# Fitting a nanobody to a RelE/StbE family toxin

The target is a RelE/StbE family mRNA interferase from Spirochaetota, the toxin of a type II toxin-antitoxin system. The site spans two helices and a neighbouring strand, mixing hydrophobic and charged side chains.

Target sequence: MTVKKYKINIYPSAEKDLLEIKEYFVNKLKTSPNNLFQKFYDSLDLLEFNPTIHSLVKDTYLNQLGYRMYPIDNFLVFYVIVNDEIQIHRFLYGKRDYLLIL

Starting nanobody: QVQLVESGGGLVQAGGSLRLSCAASGRTSSIKDMAWFRQAPGKEREFVAAVSRLGFARYADSVKGRFTISRDNAKNTVFLQMNSLKPEDTAVYYCAAATGIYLSRSVSDYDYWGQGTQVTVSS

Predicted structure:
């Protein structure tokens, strides 16, 4: 029996978020983001076989757009499922008001 | 069309080191992730390491701490520094590149492959 594998597509907006997080860790905190990023990529391995494992965002507008989110440490991953593709849209510090920036 | 060419394989004694290189040519602007996989005789091709354009790397547990992947984006080249080599590391090592951004451990997520370079670690 074969479990369906979804294609992971990290959007340019999420790639930019990753770069900004790296720059913050290295330049401001003087430490490596490697542990955080390993957790992020490990979460994608699970997600590609279990796309609906995380809840839809409760905000009505984002919910209707199909946004799902989950935490990695103090950060939130935001994604949507479109056909057989999981689109990773953002990777944001969890205290930001994501309703204003999504 | 992207072409990947590996180099740096060879015979080395256990505990030794090798540095693999893989140069990409052709329509390289489409390349996002680059990776190394390996295949021992009679076994399936297995993930070794991957690195993003931003320099983030993932490793198989069996090589973590001994192998280091790096890349030179300007030269479209990925490297694998292999230290503390063991006979179990003996395999054909394949360079791979993906048009997606994921650092996948899965063979099926890589779009381009090199011809492979043999690494043999003697006991």
């Amino acid at each position: 029996m074969t479990v369906k594998k979804y294609k992971i597509n990290i959007y340019p907006s999420a790639e930019k978020d990753l770069l900004e997080i790296k720059e913050y860790f290295v330049n401001k905190l003087k430490t490596s983001p490697n542990n955080l990023f390993q957790k992020f990529y490990d979460s994608l391995d699970l997600l590609e076989f279990n796309p609906t494992i995380h809840s839809l965002v409760k905000d009505t507008y984002l919910n209707q757009l199909g946004y799902r989110m989950y935490p990695i440490d103090n950060f939130l991953v935001f994604y949507v499922i479109v056909n057989d593709e999981i689109q990773i849209h953002r990777f944001l510090y969890g205290k930001r008001d994501y309703l204003l920036i999504l | 069309q992207v072409q990947l060419v590996e180099s740096g394989g060879g015979l080395v004694q256990a505990g030794g080191s090798l540095r693999l290189s893989c140069a990409a040519s052709g329509r390289t602007s489409s390349i996002k992730d680059m990776a190394w996989f390996r295949q021992a005789p009679g076994k399936e091709r297995e993930f070794v390491a991957a690195v993003s354009r931003l320099g983030f790397a993932r490793y198989a547990d069996s090589v973590k701490g001994r192998f280091t992947i790096s890349r030179d984006n300007a030269k479209n080249t990925v490297f694998l520094q292999m230290n503390s080599l063991k006979p179990e590391d003996t395999a054909v090592y394949y360079c791979a590149a993906a048009t997606g951004i994921y650092l996948s451990r899965s063979v099926s997520d890589y779009d381009y492959w090199g011809q492979g370079t043999q690494v043999t670690v003697s006991s």

All structures and binding outcomes here come from computed models of the two proteins together, not from measurements.

Numbering is sequential along each chain rather than by an antibody scheme, and residues belong to the binder unless marked as the target's. The nanobody starts with its CDR2 loop against the helices and its CDR3 loop reaching to the strand. Each step makes several changes to the best design so far.

## CDR3 and the acidic helix

Step 1. How do S52T, A57T, Y102R and D109Y affect binding?

Prediction: Positively, most likely. R102 keeps the tyrosine's packing against target I8 and L44 and turns hydrogen bonds with target D45 and E48 into salt bridges. D109Y gives up a salt bridge to target K5 but removes a negative charge near target E48. Better charge matching plausibly outweighs the losses, which include the backbone hydrogen bond from A57 to target Q38. All four changes carry forward.

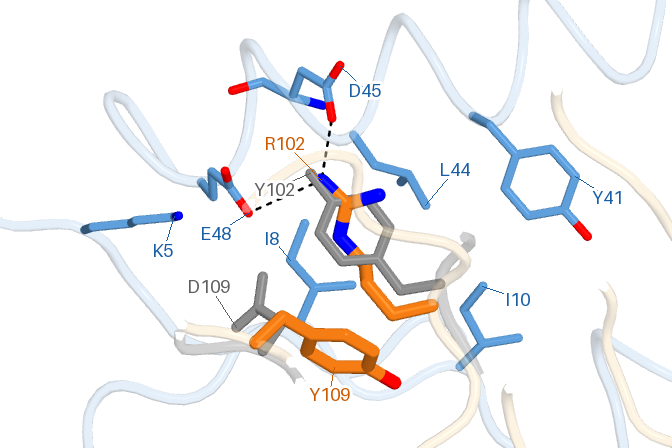
Y102R and D109Y near target K5, D45 and E48, with old side chains gray, new ones orange and target residues blue. Only one of the repeated predictions is pictured each time, with dashes for its possible hydrogen bonds; only those that persist from model to model count as bonds in the text.

Step 2. Does the T57Y, R102Y, R105K variant gain or lose affinity?

Prediction: Neither; affinity is about the same. Positions 102 and 105 lose their salt bridges, but Y102 recovers its hydrogen bonds and Y57 adds others to target N34 and Q38. These effects may cancel, and the step 1 design stays.

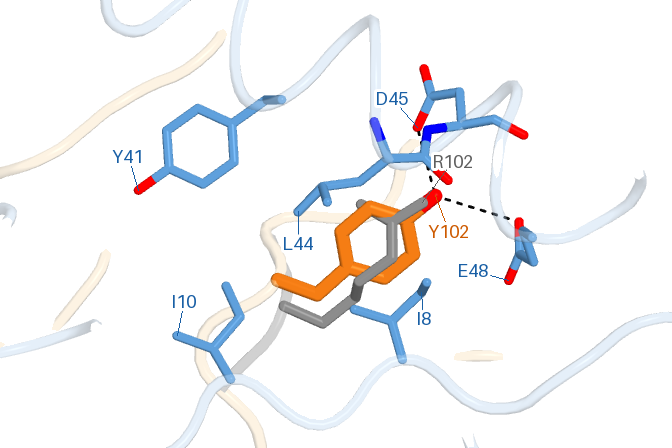
R102Y beside target I8, L44, D45 and E48.

Step 3. True or false: L54Y, F56V and R102K barely alter binding?

Prediction: False; binding deteriorates sharply. The variant has no reliable placement on the target, so its contacts are unknown. F56 had rested against target L18, L19, K22 and F37, a surface valine is probably too small to cover.

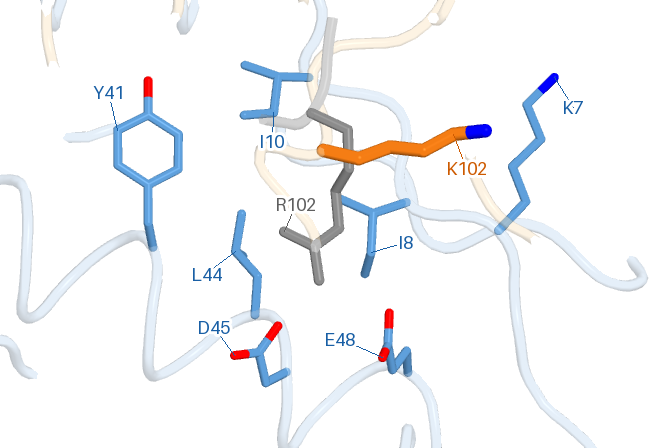
R102K among target I8, L44, D45 and E48.

## Where both loops meet the helices

Step 4. Is the F56L, L103V, S108G variant a worse binder than the best design so far?

Prediction: Yes, it is worse. L56 still meets target L18 and L19 but trades target K22 and F37 for target E15. V103 stays against target Y41, and S108 had little contact to lose, so the missing aromatic ring is the likeliest cause.

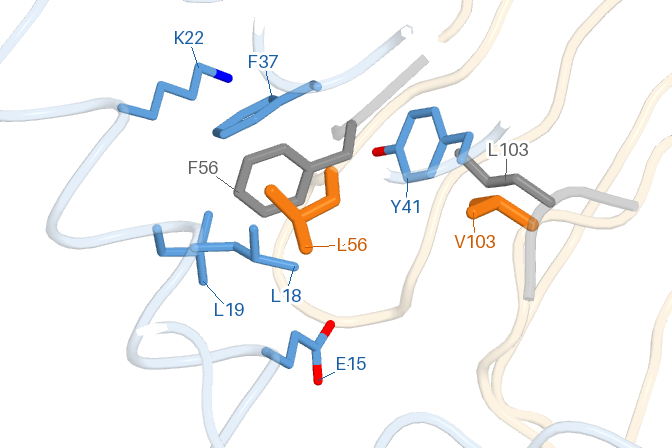
F56L and L103V with target L18, L19, K22, F37 and Y41.

Step 5. What is the impact of T57P, R58K and I101V on binding?

Prediction: Strongly negative, most likely. No dependable complex emerges. R58 had lain against target Y41 while pairing with target D42 and D45, and I101 had packed against target I10 and E15. Shorter side chains may weaken both anchors, and proline may distort CDR2.

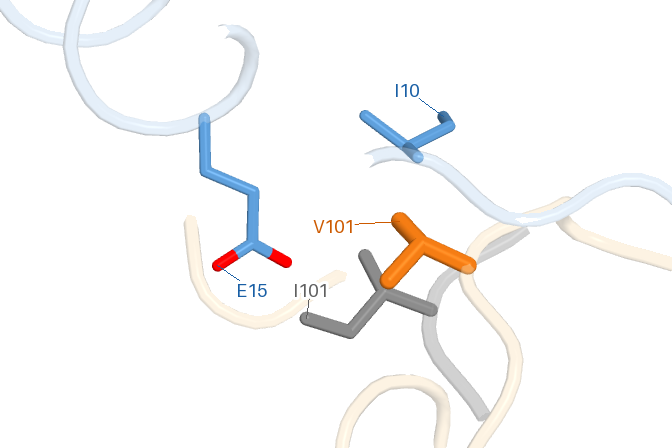
I101V next to target I10 and E15.

Step 6. Do R53W, A98S and S104G raise or lower affinity?

Prediction: They lower it. None of the original residues holds a steady contact, and W53 only grazes target E15. Elsewhere, F56 loses its packing with target L18 and L19, which suggests an indirect cost through loop shape.

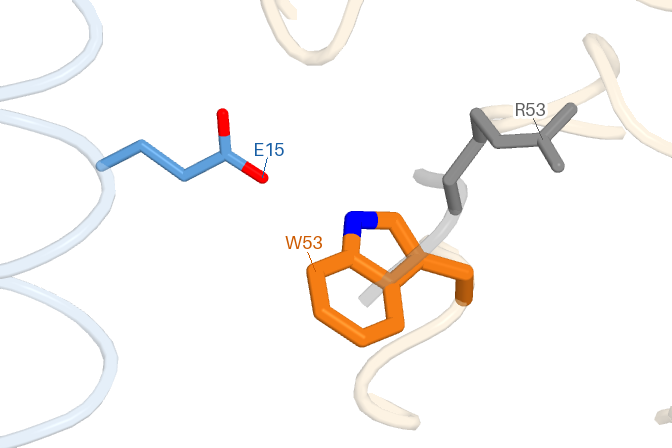
R53W near target E15.

Step 7. Is it true that F56N, R58K, L103I and S106A leave binding much as it was?

Prediction: No; binding is far weaker, and the model cannot settle on a pose. Polar asparagine seems ill suited to the hydrophobic patch under F56, and alanine cannot supply the hydroxyl that S106 offers near target K5.

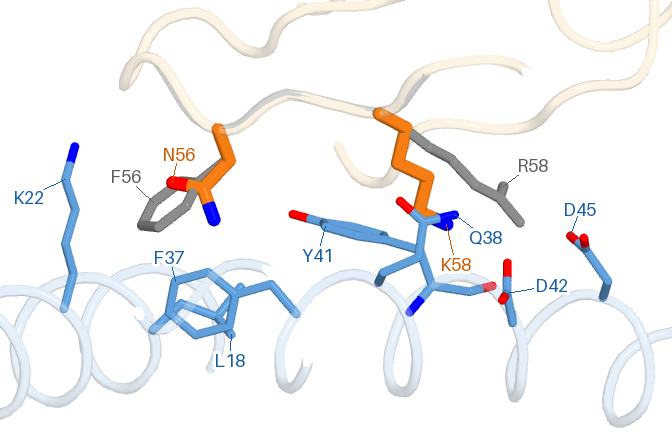
F56N and R58K, laid onto the earlier design's pose, near target L18, F37, D42 and D45.

Step 8. Does the R58D, Y59M, R105N variant bind less well?

Prediction: Yes, far less well, with no trustworthy pose. Both arginines had formed salt bridges with target D45, whereas Y59 only brushed target Q38. Aspartate at 58 would face target D42 and D45, probably turning attraction into repulsion.

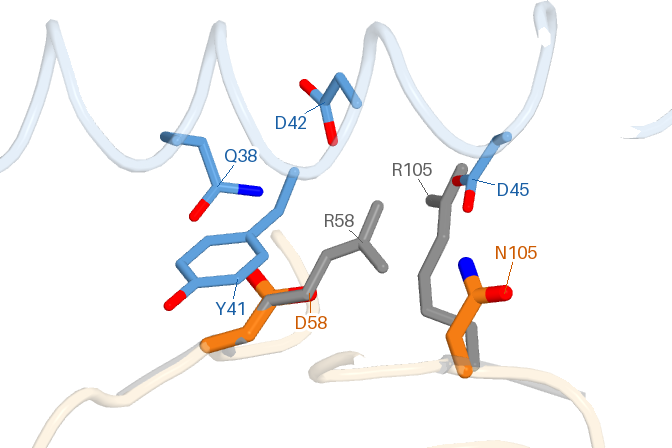
R58D and R105N, laid onto the earlier design's pose, beside target Y41, D42 and D45.

Step 9. How would you describe the effect of L54R, F56I and Y109N?

Prediction: Negative, most likely. R54 gains a salt bridge to target E15, and N109 barely reaches target K5. Like leucine in step 4, I56 keeps target L18 and L19 but misses target K22 and F37, again pointing to the ring's value.

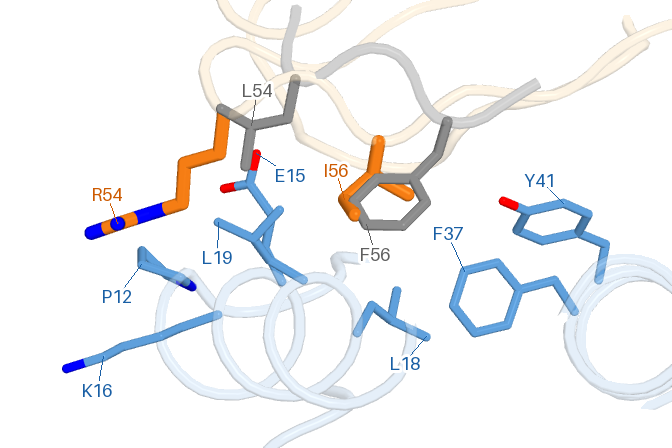
F56I and L54R with target E15, L18, L19 and F37.

Step 10. Is affinity gained or lost with L54Y, R58K, I101T and S108N?

Prediction: Lost, by a wide margin, and the binding pose is uncertain. Lysine keeps the charge of R58 but lacks its flat, branched tip, which may be needed to engage target Y41, D42 and D45 together. Threonine also makes a packing residue more polar.

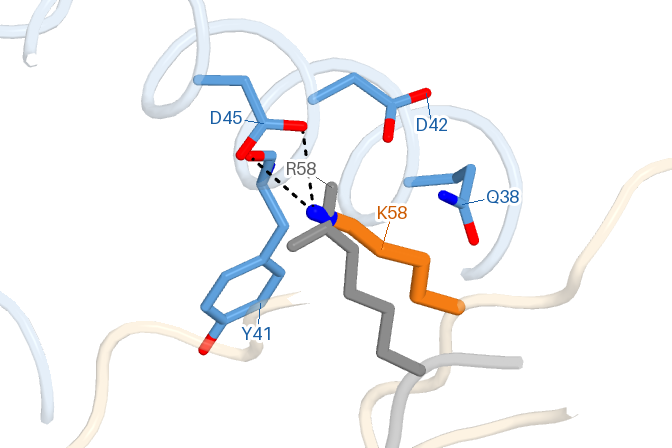
R58K facing target Q38, Y41, D42 and D45.

## CDR3 along the strand, CDR2 on the helices

Step 11. True or false: T52A, I101L, L103E and R105F make little difference?

Prediction: False; binding falls steeply, leaving no convincing complex. Glutamate puts a negative charge where L103 had met target Y41, on an already acidic helix, while phenylalanine cannot keep the salt bridge from R105 to target D45. Both could contribute.

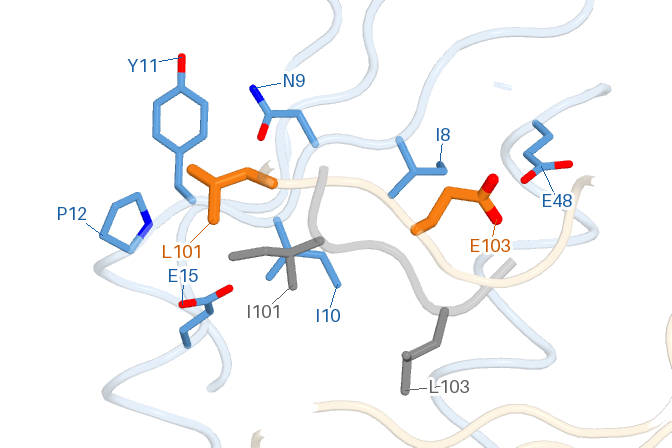
I101L and L103E near target I8, I10, E15 and E48.

Step 12. Is the T52S, G100K, R105K variant worse at binding?

Prediction: No, it is better. Where glycine made no steady contact, K100 forms a salt bridge with target E85. Position 105 lets go of target D45, but S108 and Y109 gain contacts with target K7, and Y109 hydrogen-bonds to the backbone of target I8. This wider hold on the strands probably explains the gain, since position 52 barely participates. All three changes carry forward.

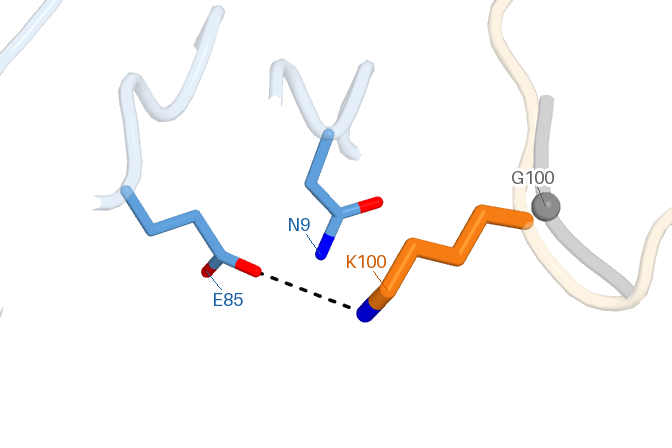
G100K beside target N9 and E85.

Step 13. What do L54Y, F56L and R102Q do to binding?

Prediction: They most likely harm it badly. The variant cannot be placed with confidence. Neutral glutamine cannot reproduce the salt bridges from R102 to target D45 and E48, and leucine at 56 covered less of the patch around target F37 in step 4.

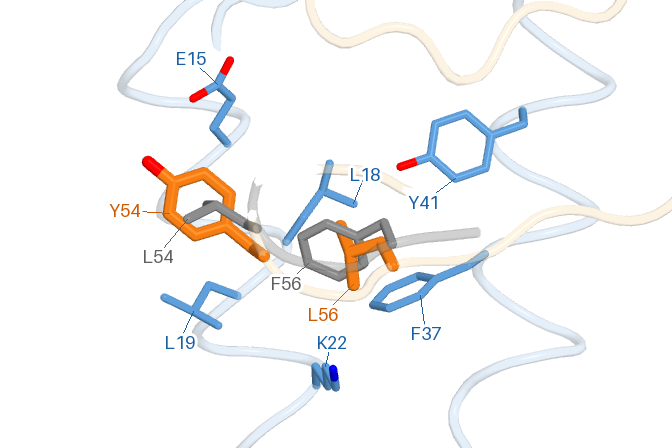
F56L and L54Y among target E15, L18, L19, K22 and F37.

Step 14. Does the K100R, R102H, Y109F variant gain or lose affinity?

Prediction: It loses affinity. R100 contacts target K7 and I8 instead of pairing with target E85. H102 keeps its packing but forms no salt bridges. F109, lacking a hydroxyl, loses the hydrogen bonds to target I8 and E48 and most of its packing. Each change looks conservative, yet each removes a specific polar contact.

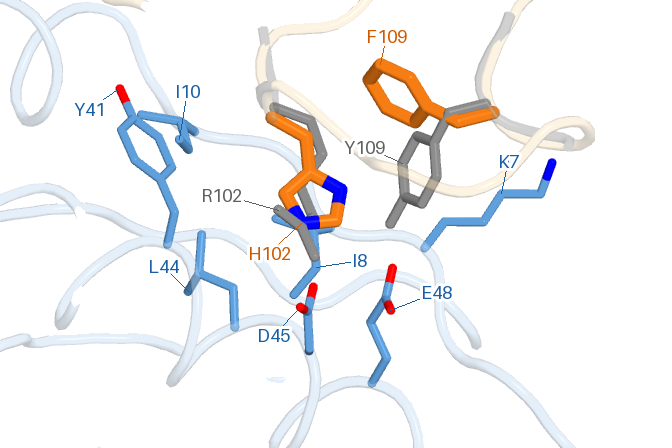
R102H and Y109F with target K7, I8, D45 and E48.

Step 15. Is it true that binding hardly shifts with I101E, L103V, S106P and S108Q?

Prediction: No; it deteriorates greatly, and no clear pose remains. I101 had joined backbone to backbone with target I10 and packed against target E15, which would likely repel a glutamate. Proline also lacks the hydroxyl of S106, a hydrogen-bond partner of target K5.

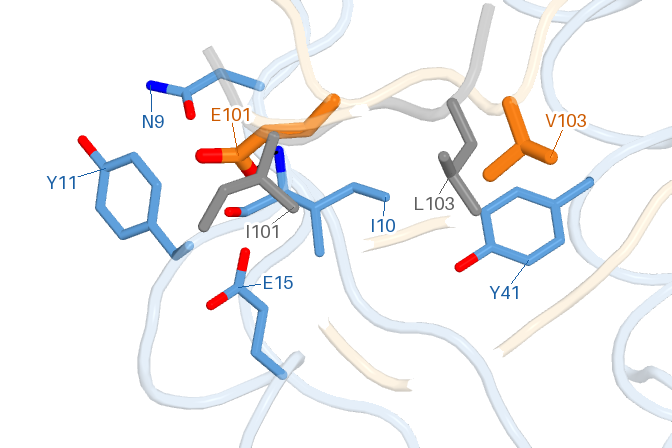
I101E and L103V near target I10, E15 and Y41.

Step 16. Do F56L, K105L, S106T and Y109R make a poorer binder?

Prediction: Yes, a much poorer one, with no reliable contacts to inspect. Losing the rings of F56 and Y109 may loosen both ends of the interface, and R109 would bring positive charge close to target K7.

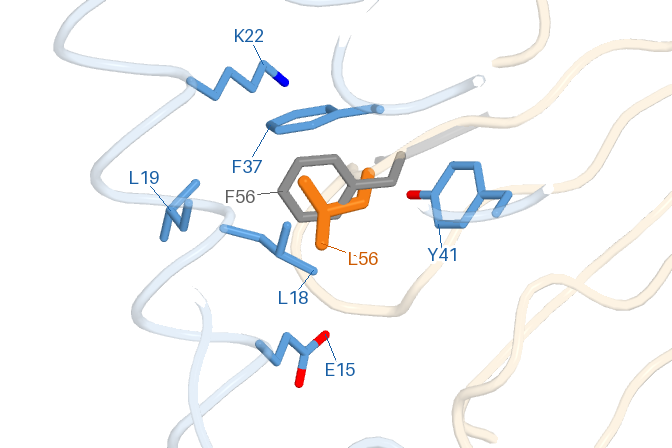
F56L beside target L18, L19, K22 and F37.

## The acidic helix and the end of CDR3

Step 17. How do R58K, K100R, R102Q and S106D affect binding?

Prediction: Very negatively, most likely. The complex is unresolved, but these changes disturb the salt bridges to target D42, D45, E48 and E85 all at once. Any attraction between D106 and target K5 is apparently not enough to compensate.

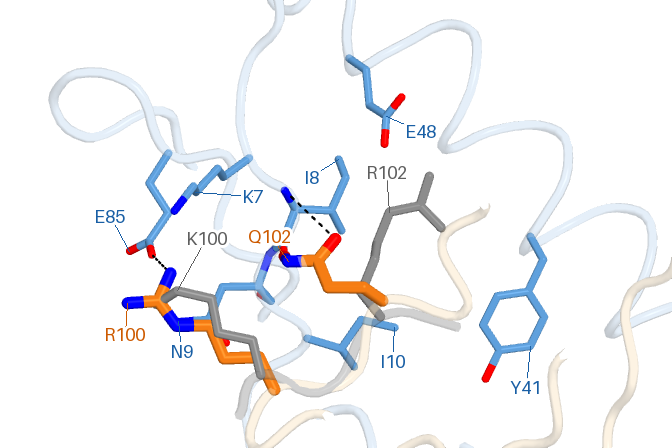
R102Q and K100R among target K7, I8, E48 and E85.

Step 18. Does affinity rise or fall with R58L, S106A, S108E and Y109I?

Prediction: It falls a long way, and the pose is in doubt. Leucine cannot pair with target D42 and D45 as R58 does, nor can isoleucine match the hydrogen bonds of Y109. Hydrophobic side chains seem poor substitutes at these polar contacts.

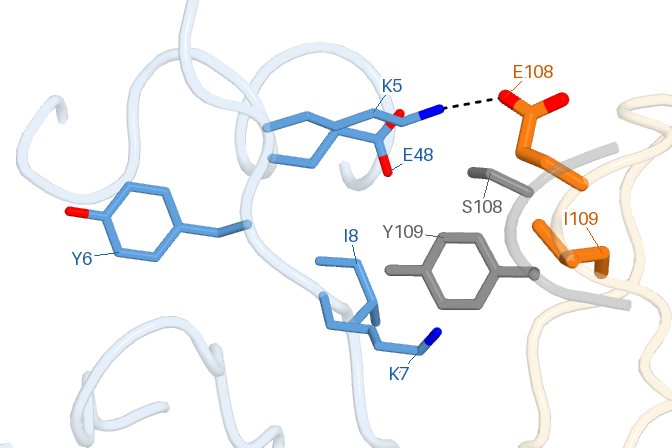
Y109I and S108E next to target K5, K7, I8 and E48.

Step 19. Is the L54I, R58Y, S108L, Y109R variant worse than the best design so far?

Prediction: Yes, far worse, again without a credible pose. Y58 might still lie against target Y41, but it has no charge for the neighbouring acids. R109 probably cannot reproduce the tyrosine's fit against target K7 and I8.

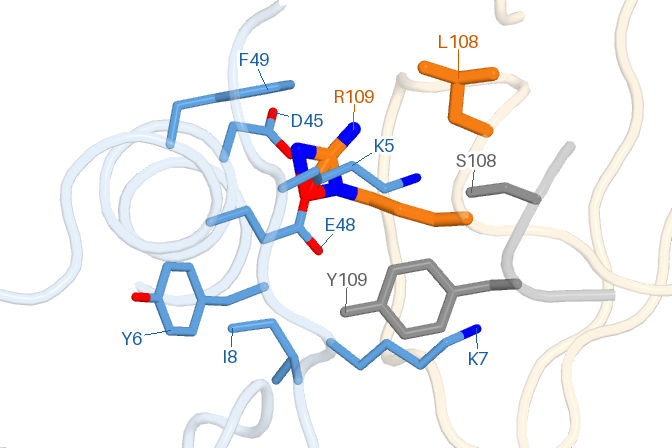
Y109R and S108L near target K5, K7, I8 and E48.

## The whole interface

The best design overall comes from step 12. It differs from the start by A57T, G100K, Y102R, R105K and D109Y, with position 52 back to serine. Its interface is modelled with confidence, and it is predicted to bind far better than the starting nanobody.

Final sequence: QVQLVESGGGLVQAGGSLRLSCAASGRTSSIKDMAWFRQAPGKEREFVAAVSRLGFTRYADSVKGRFTISRDNAKNTVFLQMNSLKPEDTAVYYCAAATKIRLSKSVSYYDYWGQGTQVTVSS

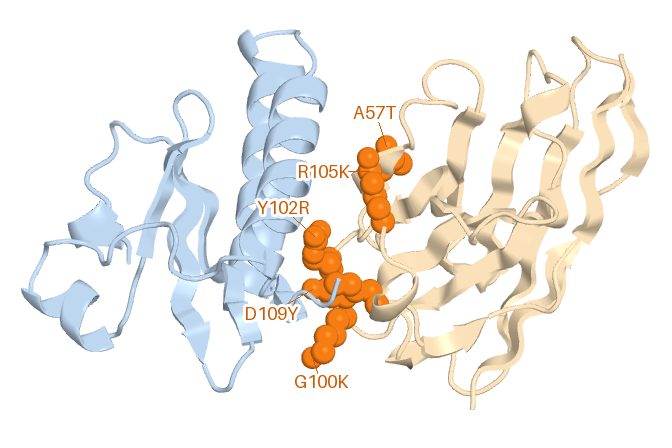
The final complex, with the target pale blue, the binder pale orange and side chains that differ from the start as orange spheres.

## What this target wants

Changes always came in groups, so the role of any single residue is an inference. Still, the predictions favor positive side chains that reach the target's acids: R58 for target D42 and D45, R102 for target D45 and E48, and K100 for target E85. Charge alone seems insufficient, since every variant replacing R58 fares far worse, even with lysine. Tyrosine at 102 is tolerated in one combination, and the salt bridge from 105 appears dispensable.

They also favor close hydrophobic fits: aromatic F56 across target L18, L19, K22 and F37, I101 against target I10, and L103 against target Y41. At the edge, they favor S106 bonding to target K5, and Y109 offering both a ring and a hydroxyl to target K7, I8 and E48.

The predictions argue against smaller side chains at 56, acids at 58, 101 or 103, and assuming that a similar residue will keep the same contacts.